User: The target is an SseB protein N-terminal domain-containing protein from Alphaproteobacteria.

Target sequence: MSECNYLGFAIVLKDFEPQNDLEVAIVEAKRGHLHIDALLMNIAASSLFISSKAEVRDDGRGFDPLLLEKDGKPLVAAFSSSDRPRLHSDVASYILQMNGREFFLRLPPKYGVIINPGYATQLIIAPDATPSLRDKLKA

Starting nanobody, numbered sequentially: DVQLVESGGGLVQPGGSLRLSCAASESILNIFSLAWYRQGPGEQRELVAVIPVFAPPKYADSVKGRFTISRDNAKNMVYLLMSNLRPEDTAVYYCNRGDDGPWGQGTQVTVSS

Predicted complex (target, then binder):
Amino acid sequence: MSECNYLGFAIVLKDFEPQNDLEVAIVEAKRGHLHIDALLMNIAASSLFISSKAEVRDDGRGFDPLLLEKDGKPLVAAFSSSDRPRLHSDVASYILQMNGREFFLRLPPKYGVIINPGYATQLIIAPDATPSLRDKLKA
Amino acid sequence: DVQLVESGGGLVQPGGSLRLSCAASESILNIFSLAWYRQGPGEQRELVAVIPVFAPPKYADSVKGRFTISRDNAKNMVYLLMSNLRPEDTAVYYCNRGDDGPWGQGTQVTVSS
């Protein structure tokens, strides 16, 4: 199964025109022009936009992340720019912006991440890969 | 689908300490953003402390320096350590992901000499 969330219809993959340096890096990595380790560090250095199914208060209350599933494991949906979460606004219309480093450091251990779900550049960071990334980010 | 169960309340003298526990269901998502609230007799429920997964804890002014919220993700538990308790802290204490239910039974804290 190549898609994380299949709801009885084909997954629509939208064209992806990069809007910022992170998005350029994602495209370059998909083309094989940037090593995955360098991409992961770039993601960590960037702002991420995390979809939420409920309003997120200034103090963090209400955060209810949009989750996708791959191989029975949950993936938190995150996006590389503020307008891209709108692709999924029918199920998650709220956004939490945060630094990517803090996001990965605080992500609970059994969750993975899917960057830009539904776009041609979507990227999955599997749950078993996030502990190693966290260790690198602490260094 | 979040199941939250509060415990650890009781009767304590002014100046005393008490630790409240909030047990979450199996899903670790149930503790991504957890908060403690309290409600005294005839009063509105008020926020006491919040521990978001992606931000530092925050506290109501009335409890800053006296209460500490913490989490144990391995046990799916969130705690509220209450120190230097005052009669004004008497209330039923609830944990919740937000401010709009569903609410559990809570745990009664009574501070009385």
């Amino acid at each position: 199964m190549s898609e994380c969330n299949y709801l009885g219809f084909a997954i629509v993959l939208k064209d992806f025109e990069p809007q910022n340096d992170l998005e350029v890096a994602i495209v370059e990595a998909k083309r094989g022009h940037l090593h995955i380790d360098a991409l992961l560090m770039n993601i960590a250095a960037s702002s991420l936009f995390i979809s939420s199914k409920a309003e997120v208060r200034d103090d963090g209350r209400g955060f209810d992340p949009l989750l996708l599933e791959k191989d029975g494991k949950p993936l938190v949906a995150a996006f590389s720019s503020s307008d891209r979460p709108r692709l999924h606004s029918d199920v998650a219309s709220y956004i939490l912006q945060m630094n990517g480093r803090e996001f990965f450091l605080r992500l609970p251990p059994k969750y993975g991440v899917i960057i830009n779900p539904g776009y041609a550049t979507q990227l999955i960071i599997a749950p078993d890969a996030t502990p190693s990334l966290r260790d690198k980010l602490k260094a | 689908d979040v199941q939250l169960v509060e415990s650890g309340g009781g009767l304590v003298q002014p100046g005393g300490s008490l630790r409240l526990s909030c047990a979450a269901s199996e899903s670790i998502l149930n503790i991504f953003s957890l908060a403690w609230y309290r409600q005294g007799p005839g009063e509105q429920r008020e926020l006491v402390a919040v521990i978001p997964v992606f931000a530092p804890p925050k506290y109501a002014d009335s409890v800053k320096g006296r209460f500490t919220i913490s989490r144990d993700n391995a046990k799916n538990m969130v705690y509220l350590l209450m120190s230097n308790l005052r009669p004004e802290d008497t209330a039923v204490y609830y944990c919740n992901r937000g401010d709009d239910g569903p609410w559990g039974q809570g745990t009664q804290v009574t501070v009385s000499s």

Reply: All structures and binding changes here are computed predictions, not laboratory measurements.

User: How does mutating the binder's R to I at position 97 affect recognition?

Reply: Predicted recognition suffers. In CDR3, R97 forms a salt bridge with target D64 and a backbone hydrogen bond with G62. Isoleucine cannot pair charges, a possible reason this candidate has no reliable pose.

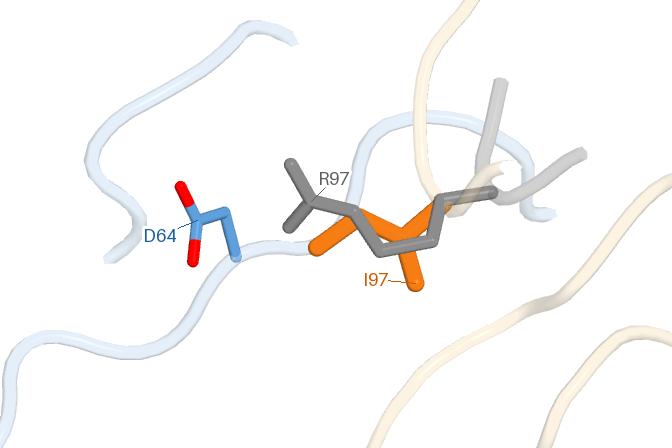
R to I at position 97 near target D64, with the old side chain gray, the new orange and the target blue. The close-ups each come from a single predicted structure, whose polar contacts are dashed; a bond that most other predictions lack is treated as absent in the text.

User: What are V to I at position 50, F to A at 54 and K to R at 58 likely to do?

Reply: Likely diminish binding. In CDR2, V50 contacts target D59 and R61, K58 meets D59, and F54 nestles among F63, L96, M98, F103 and R106. Losing that ring could be costly, but the mutations come together and placement is uncertain.

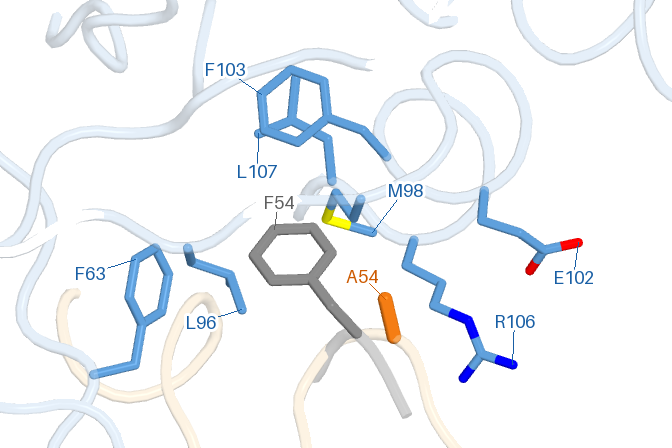
F to A at position 54, overlaid on the earlier pose, near target F63, M98 and F103.

User: With R to T at position 97, does the binder hold on as well?

Reply: No, it is predicted to hold less well, with no dependable pose. Threonine is polar but short and uncharged, so it probably cannot replace arginine opposite target D64.

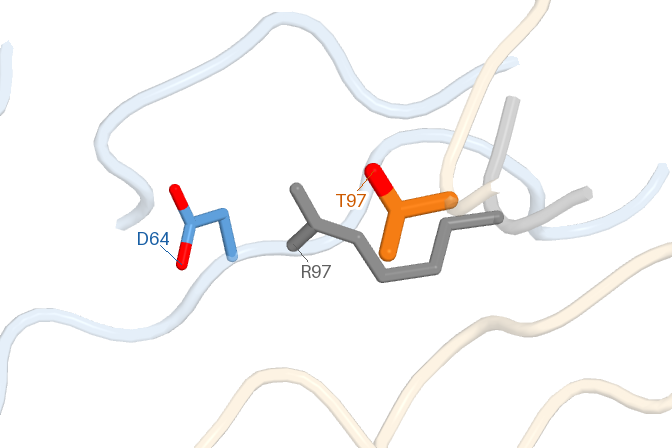
R to T at position 97 near target D64.

User: Your verdict on S to N at position 33, G to A at 98 and D to V at 99?

Reply: Looser, as modelled. S33 in CDR1 hydrogen-bonds to target G60's backbone, G98 grazes G62, and D99 pairs with R57. Valine removes that charge, though without a trustworthy pose no single cause emerges. The starting sequence remains the working design.

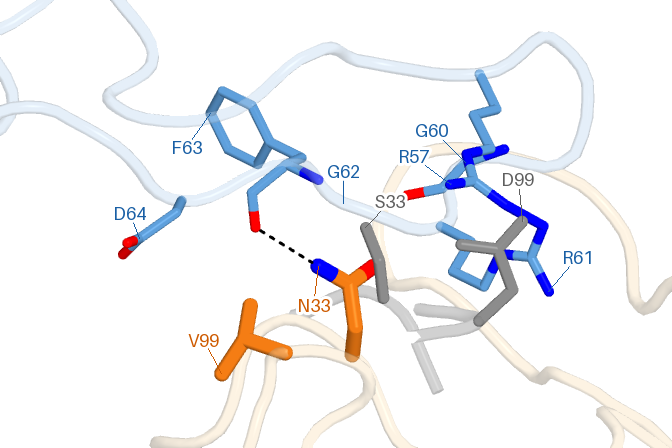
S to N at position 33 and D to V at 99 near target R57, G60 and R61.

User: Assess whether I to Y at position 28 damages binding.

Reply: It doesn't; predicted binding improves, making this the working design. I28 in CDR1 rests against target Y111, whereas tyrosine finds no consistent partner. The benefit may be indirect: binder I31 gains target P108 and Y111, and binder V53 gains F63 as F32 loses it.

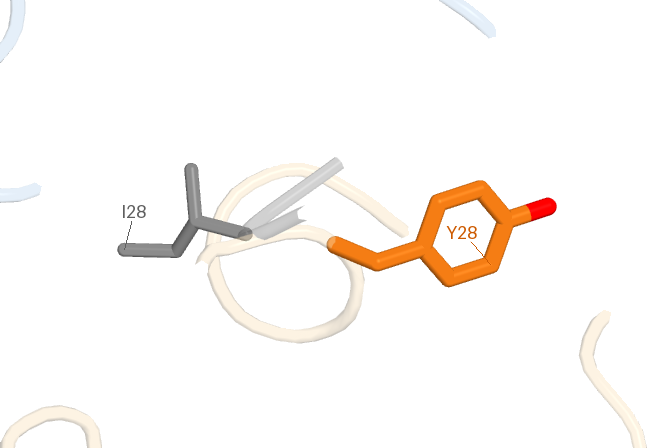
I to Y at position 28, with the old binder overlaid on the new pose.

User: How does G to N at position 98 affect recognition?

Reply: Predicted recognition improves, and the mutation is kept. Glycine has no stable contact, while asparagine brushes target R57, R61 and G62. An amide may suit this arginine-rich loop, but such light contacts explain little, and binder R97 loses its backbone bond to G62.

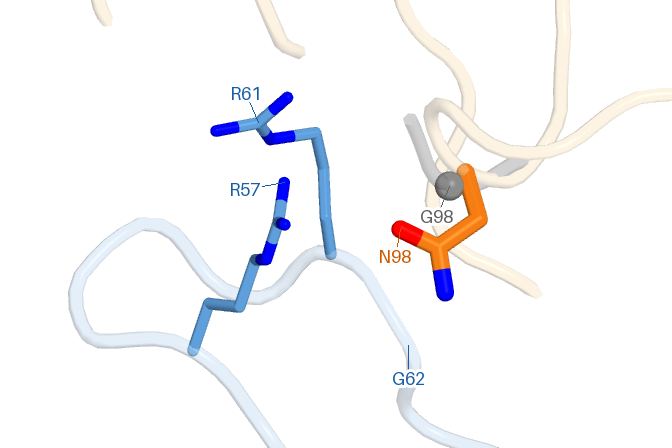
G to N at position 98 near target R57, R61 and G62.

User: What are F to V at position 54, K to R at 58 and R to K at 97 likely to do?

Reply: Likely diminish binding greatly, leaving no credible pose. In the working design, F54 occupies its largely hydrophobic patch, K58 bonds to target D58's backbone, and R97 only skims R61 and G62. Both charges survive, so the lost ring is a suspect, though not isolated.

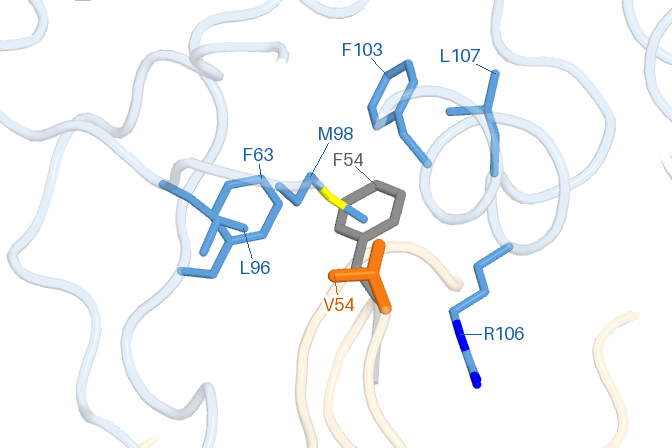
F to V at position 54, overlaid on the earlier pose, near target F63, M98 and F103.

User: With Y to K at position 28, N to D at 30 and S to T at 33, does it hold on as well?

Reply: Yes, and even better by prediction, so this becomes the working design. Y28 by now lies against target P74 and Y111; lysine just grazes L67 and Y111. N30 contacts P108, while aspartate adds a salt bridge to K110 and a hydrogen bond to Y111. T33 keeps serine's bond to G60 and adds packing against G60 and R61. Binder S27 also gains a backbone bond to K110, and R97 regains its bond to G62. Complementary charge and closer packing plausibly help, but the credit cannot be divided.

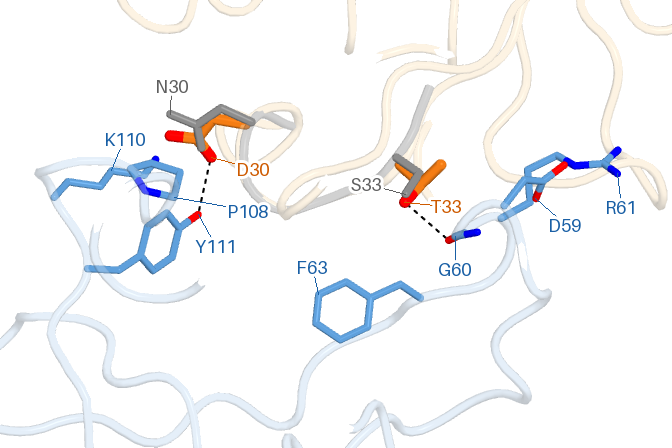
N to D at position 30 and S to T at 33 near target G60, R61, K110 and Y111.

User: Your verdict on K to Y at position 28, F to W at 32 and P to N at 57?

Reply: About the same, as modelled, so the working design stands. Tyrosine settles against target L67, P74 and Y111, but tryptophan trades F32's packing on P65 for glancing contacts. Neither residue at binder position 57 engages steadily. Gains and losses may cancel.

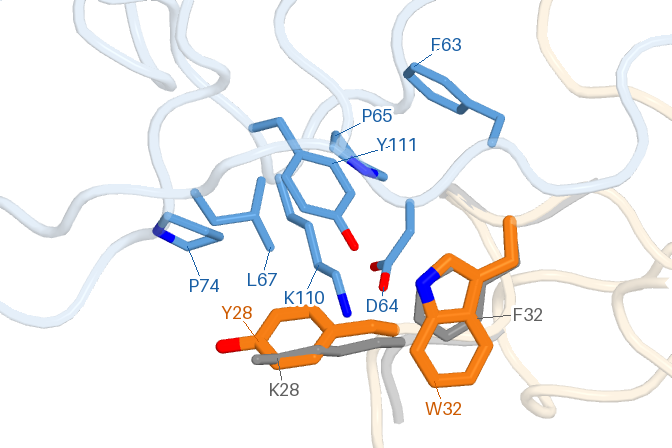
K to Y at position 28 and F to W at 32 near target P65, L67 and Y111.

User: Assess whether F to Y at position 54 damages binding.

Reply: It does; predicted binding suffers badly. Both rings contact target F63, M98, F103, R106 and L107, so the contacts hardly explain the drop, although binder N98 loses its packing on R61. Burying a hydroxyl among mostly nonpolar groups may be unfavorable.

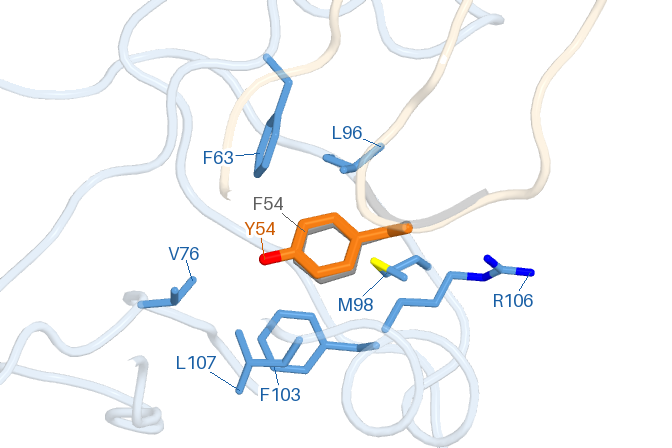
F to Y at position 54 near target F63, M98, F103 and L107.

User: How do I to P at position 31, A to P at 55 and N to F at 98 affect recognition?

Reply: Predicted recognition suffers severely, with no reliable placement. I31 sits against target P65, P108 and Y111, A55 grazes R106, and N98 now hydrogen-bonds to R57. Prolines could distort the loops, and phenylalanine cannot make that bond; any could contribute.

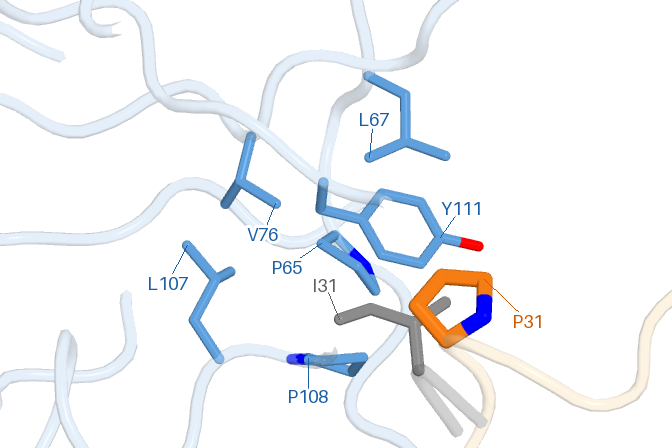
I to P at position 31 near target P65, P108 and Y111.

User: What's T to N at position 33 likely to do?

Reply: Likely diminish binding. Asparagine keeps the bond to target G60 but exchanges packing on R61 for F63. Binder N98 also loses R61, although D99 gains a salt bridge to it. The compact threonine may fit this loop better.

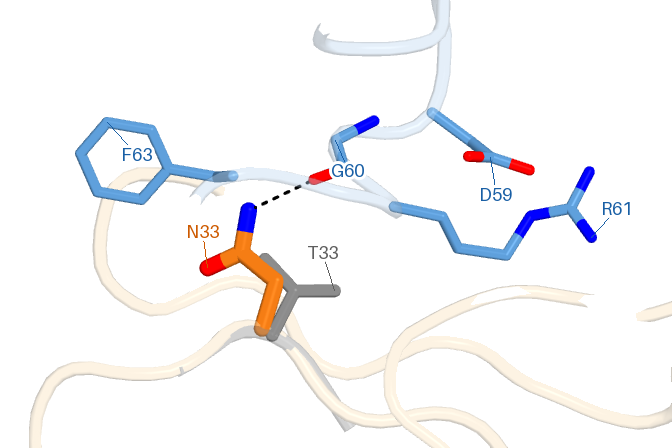
T to N at position 33 near target G60, R61 and F63.

User: With L to F at position 29, does it hold on as well?

Reply: Yes, about as well by prediction, and the mutation is not kept. Neither side chain touches the target consistently. Binder K28 gains a salt bridge with target D64 but approaches the like-charged K53, perhaps offsetting it.

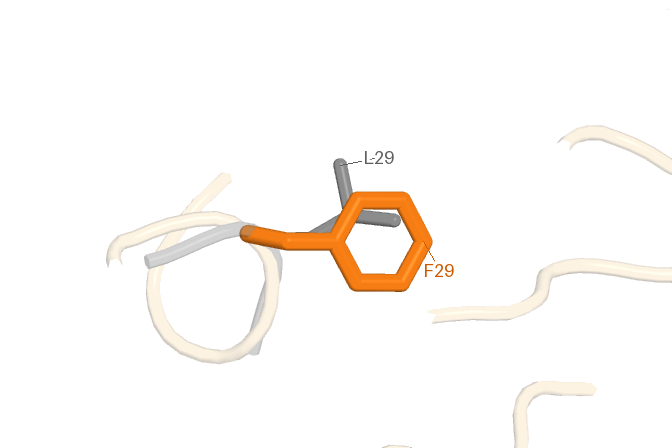
L to F at position 29.

User: Your verdict on S to D at position 27, F to L at 32 and F to Y at 54?

Reply: Looser, as modelled. D27 keeps the backbone bond to target K110 and adds a salt bridge. Position 32 moves from P65 to D64, and Y54 gains L96 but loses F103, R106 and L107. Tyrosine is a plausible culprit, since it also hurts alone.

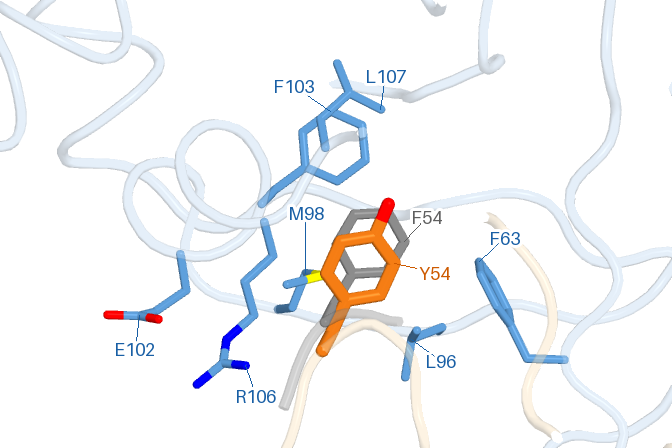
F to Y at position 54 near target F63, L96 and M98.

User: Assess whether S to V at position 27, P to A at 56 and N to W at 98 damage binding.

Reply: They do; predicted binding suffers greatly and the pose shifts. V27 loses the bond to target K110, A56 loosens proline's contact with R106, and W98 leaves R57 and R61 for D64. The salt bridges of binder D30 and R97 disappear too. Tryptophan's bulk may contribute, but is not tested alone.

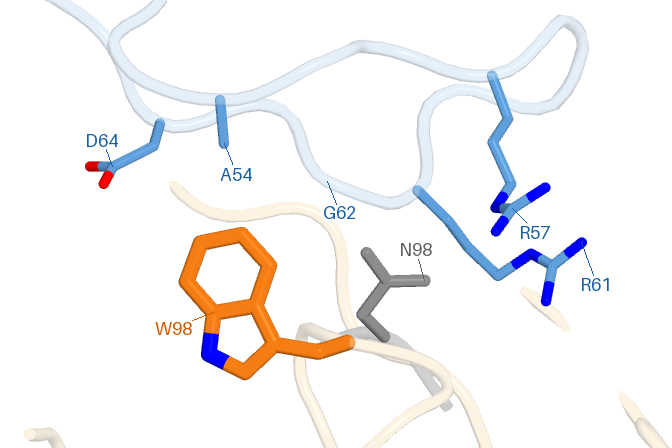
N to W at position 98 near target R57, R61 and D64.

User: How does P to A at position 52 affect recognition?

Reply: Predicted recognition looks essentially the same, so the working design stays. Proline skims target D59 and alanine skims D59 and G60, suggesting this CDR2 position contributes little directly.

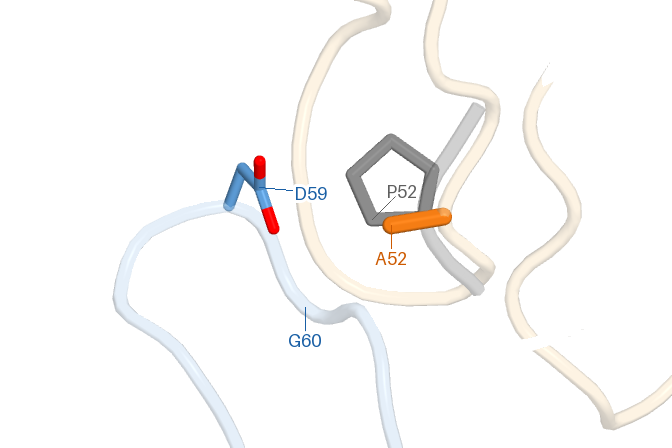
P to A at position 52 near target D59 and G60.

User: Which design is best overall, and what does this target want?

Reply: The working design, with K28, D30, T33 and N98, is predicted to bind far better than the start, with a confidently modelled interface.

Final sequence: DVQLVESGGGLVQPGGSLRLSCAASESKLDIFTLAWYRQGPGEQRELVAVIPVFAPPKYADSVKGRFTISRDNAKNMVYLLMSNLRPEDTAVYYCNRNDDGPWGQGTQVTVSS

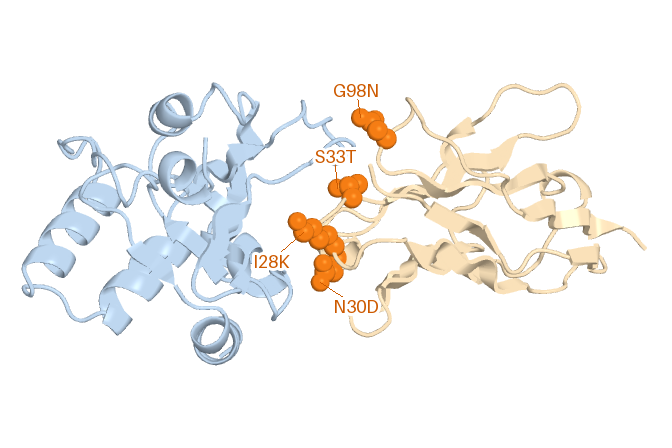
The final complex, with the target pale blue, the binder pale orange and the mutated side chains as orange spheres.

The predictions favor phenylalanine at binder position 54, against target F63, M98, F103, R106 and L107, and a nonpolar I31 against P65, P108 and Y111. They favor complementary charges: binder R97 with target D64, D99 with R57, and D30 with K110. Along the target's R57 to G62 loop, they favor compact polar side chains, T33 and N98, while binder A35, Y37, L47 and V50 surround R61.

Binder positions 28, 29 and 52 appear more tolerant. The predictions argue against tyrosine at 54, asparagine at 33, and isoleucine or threonine at 97. Small residues at 54, aromatics at 98 and prolines at 31 or 55 also look risky, though that evidence comes only from combined mutations.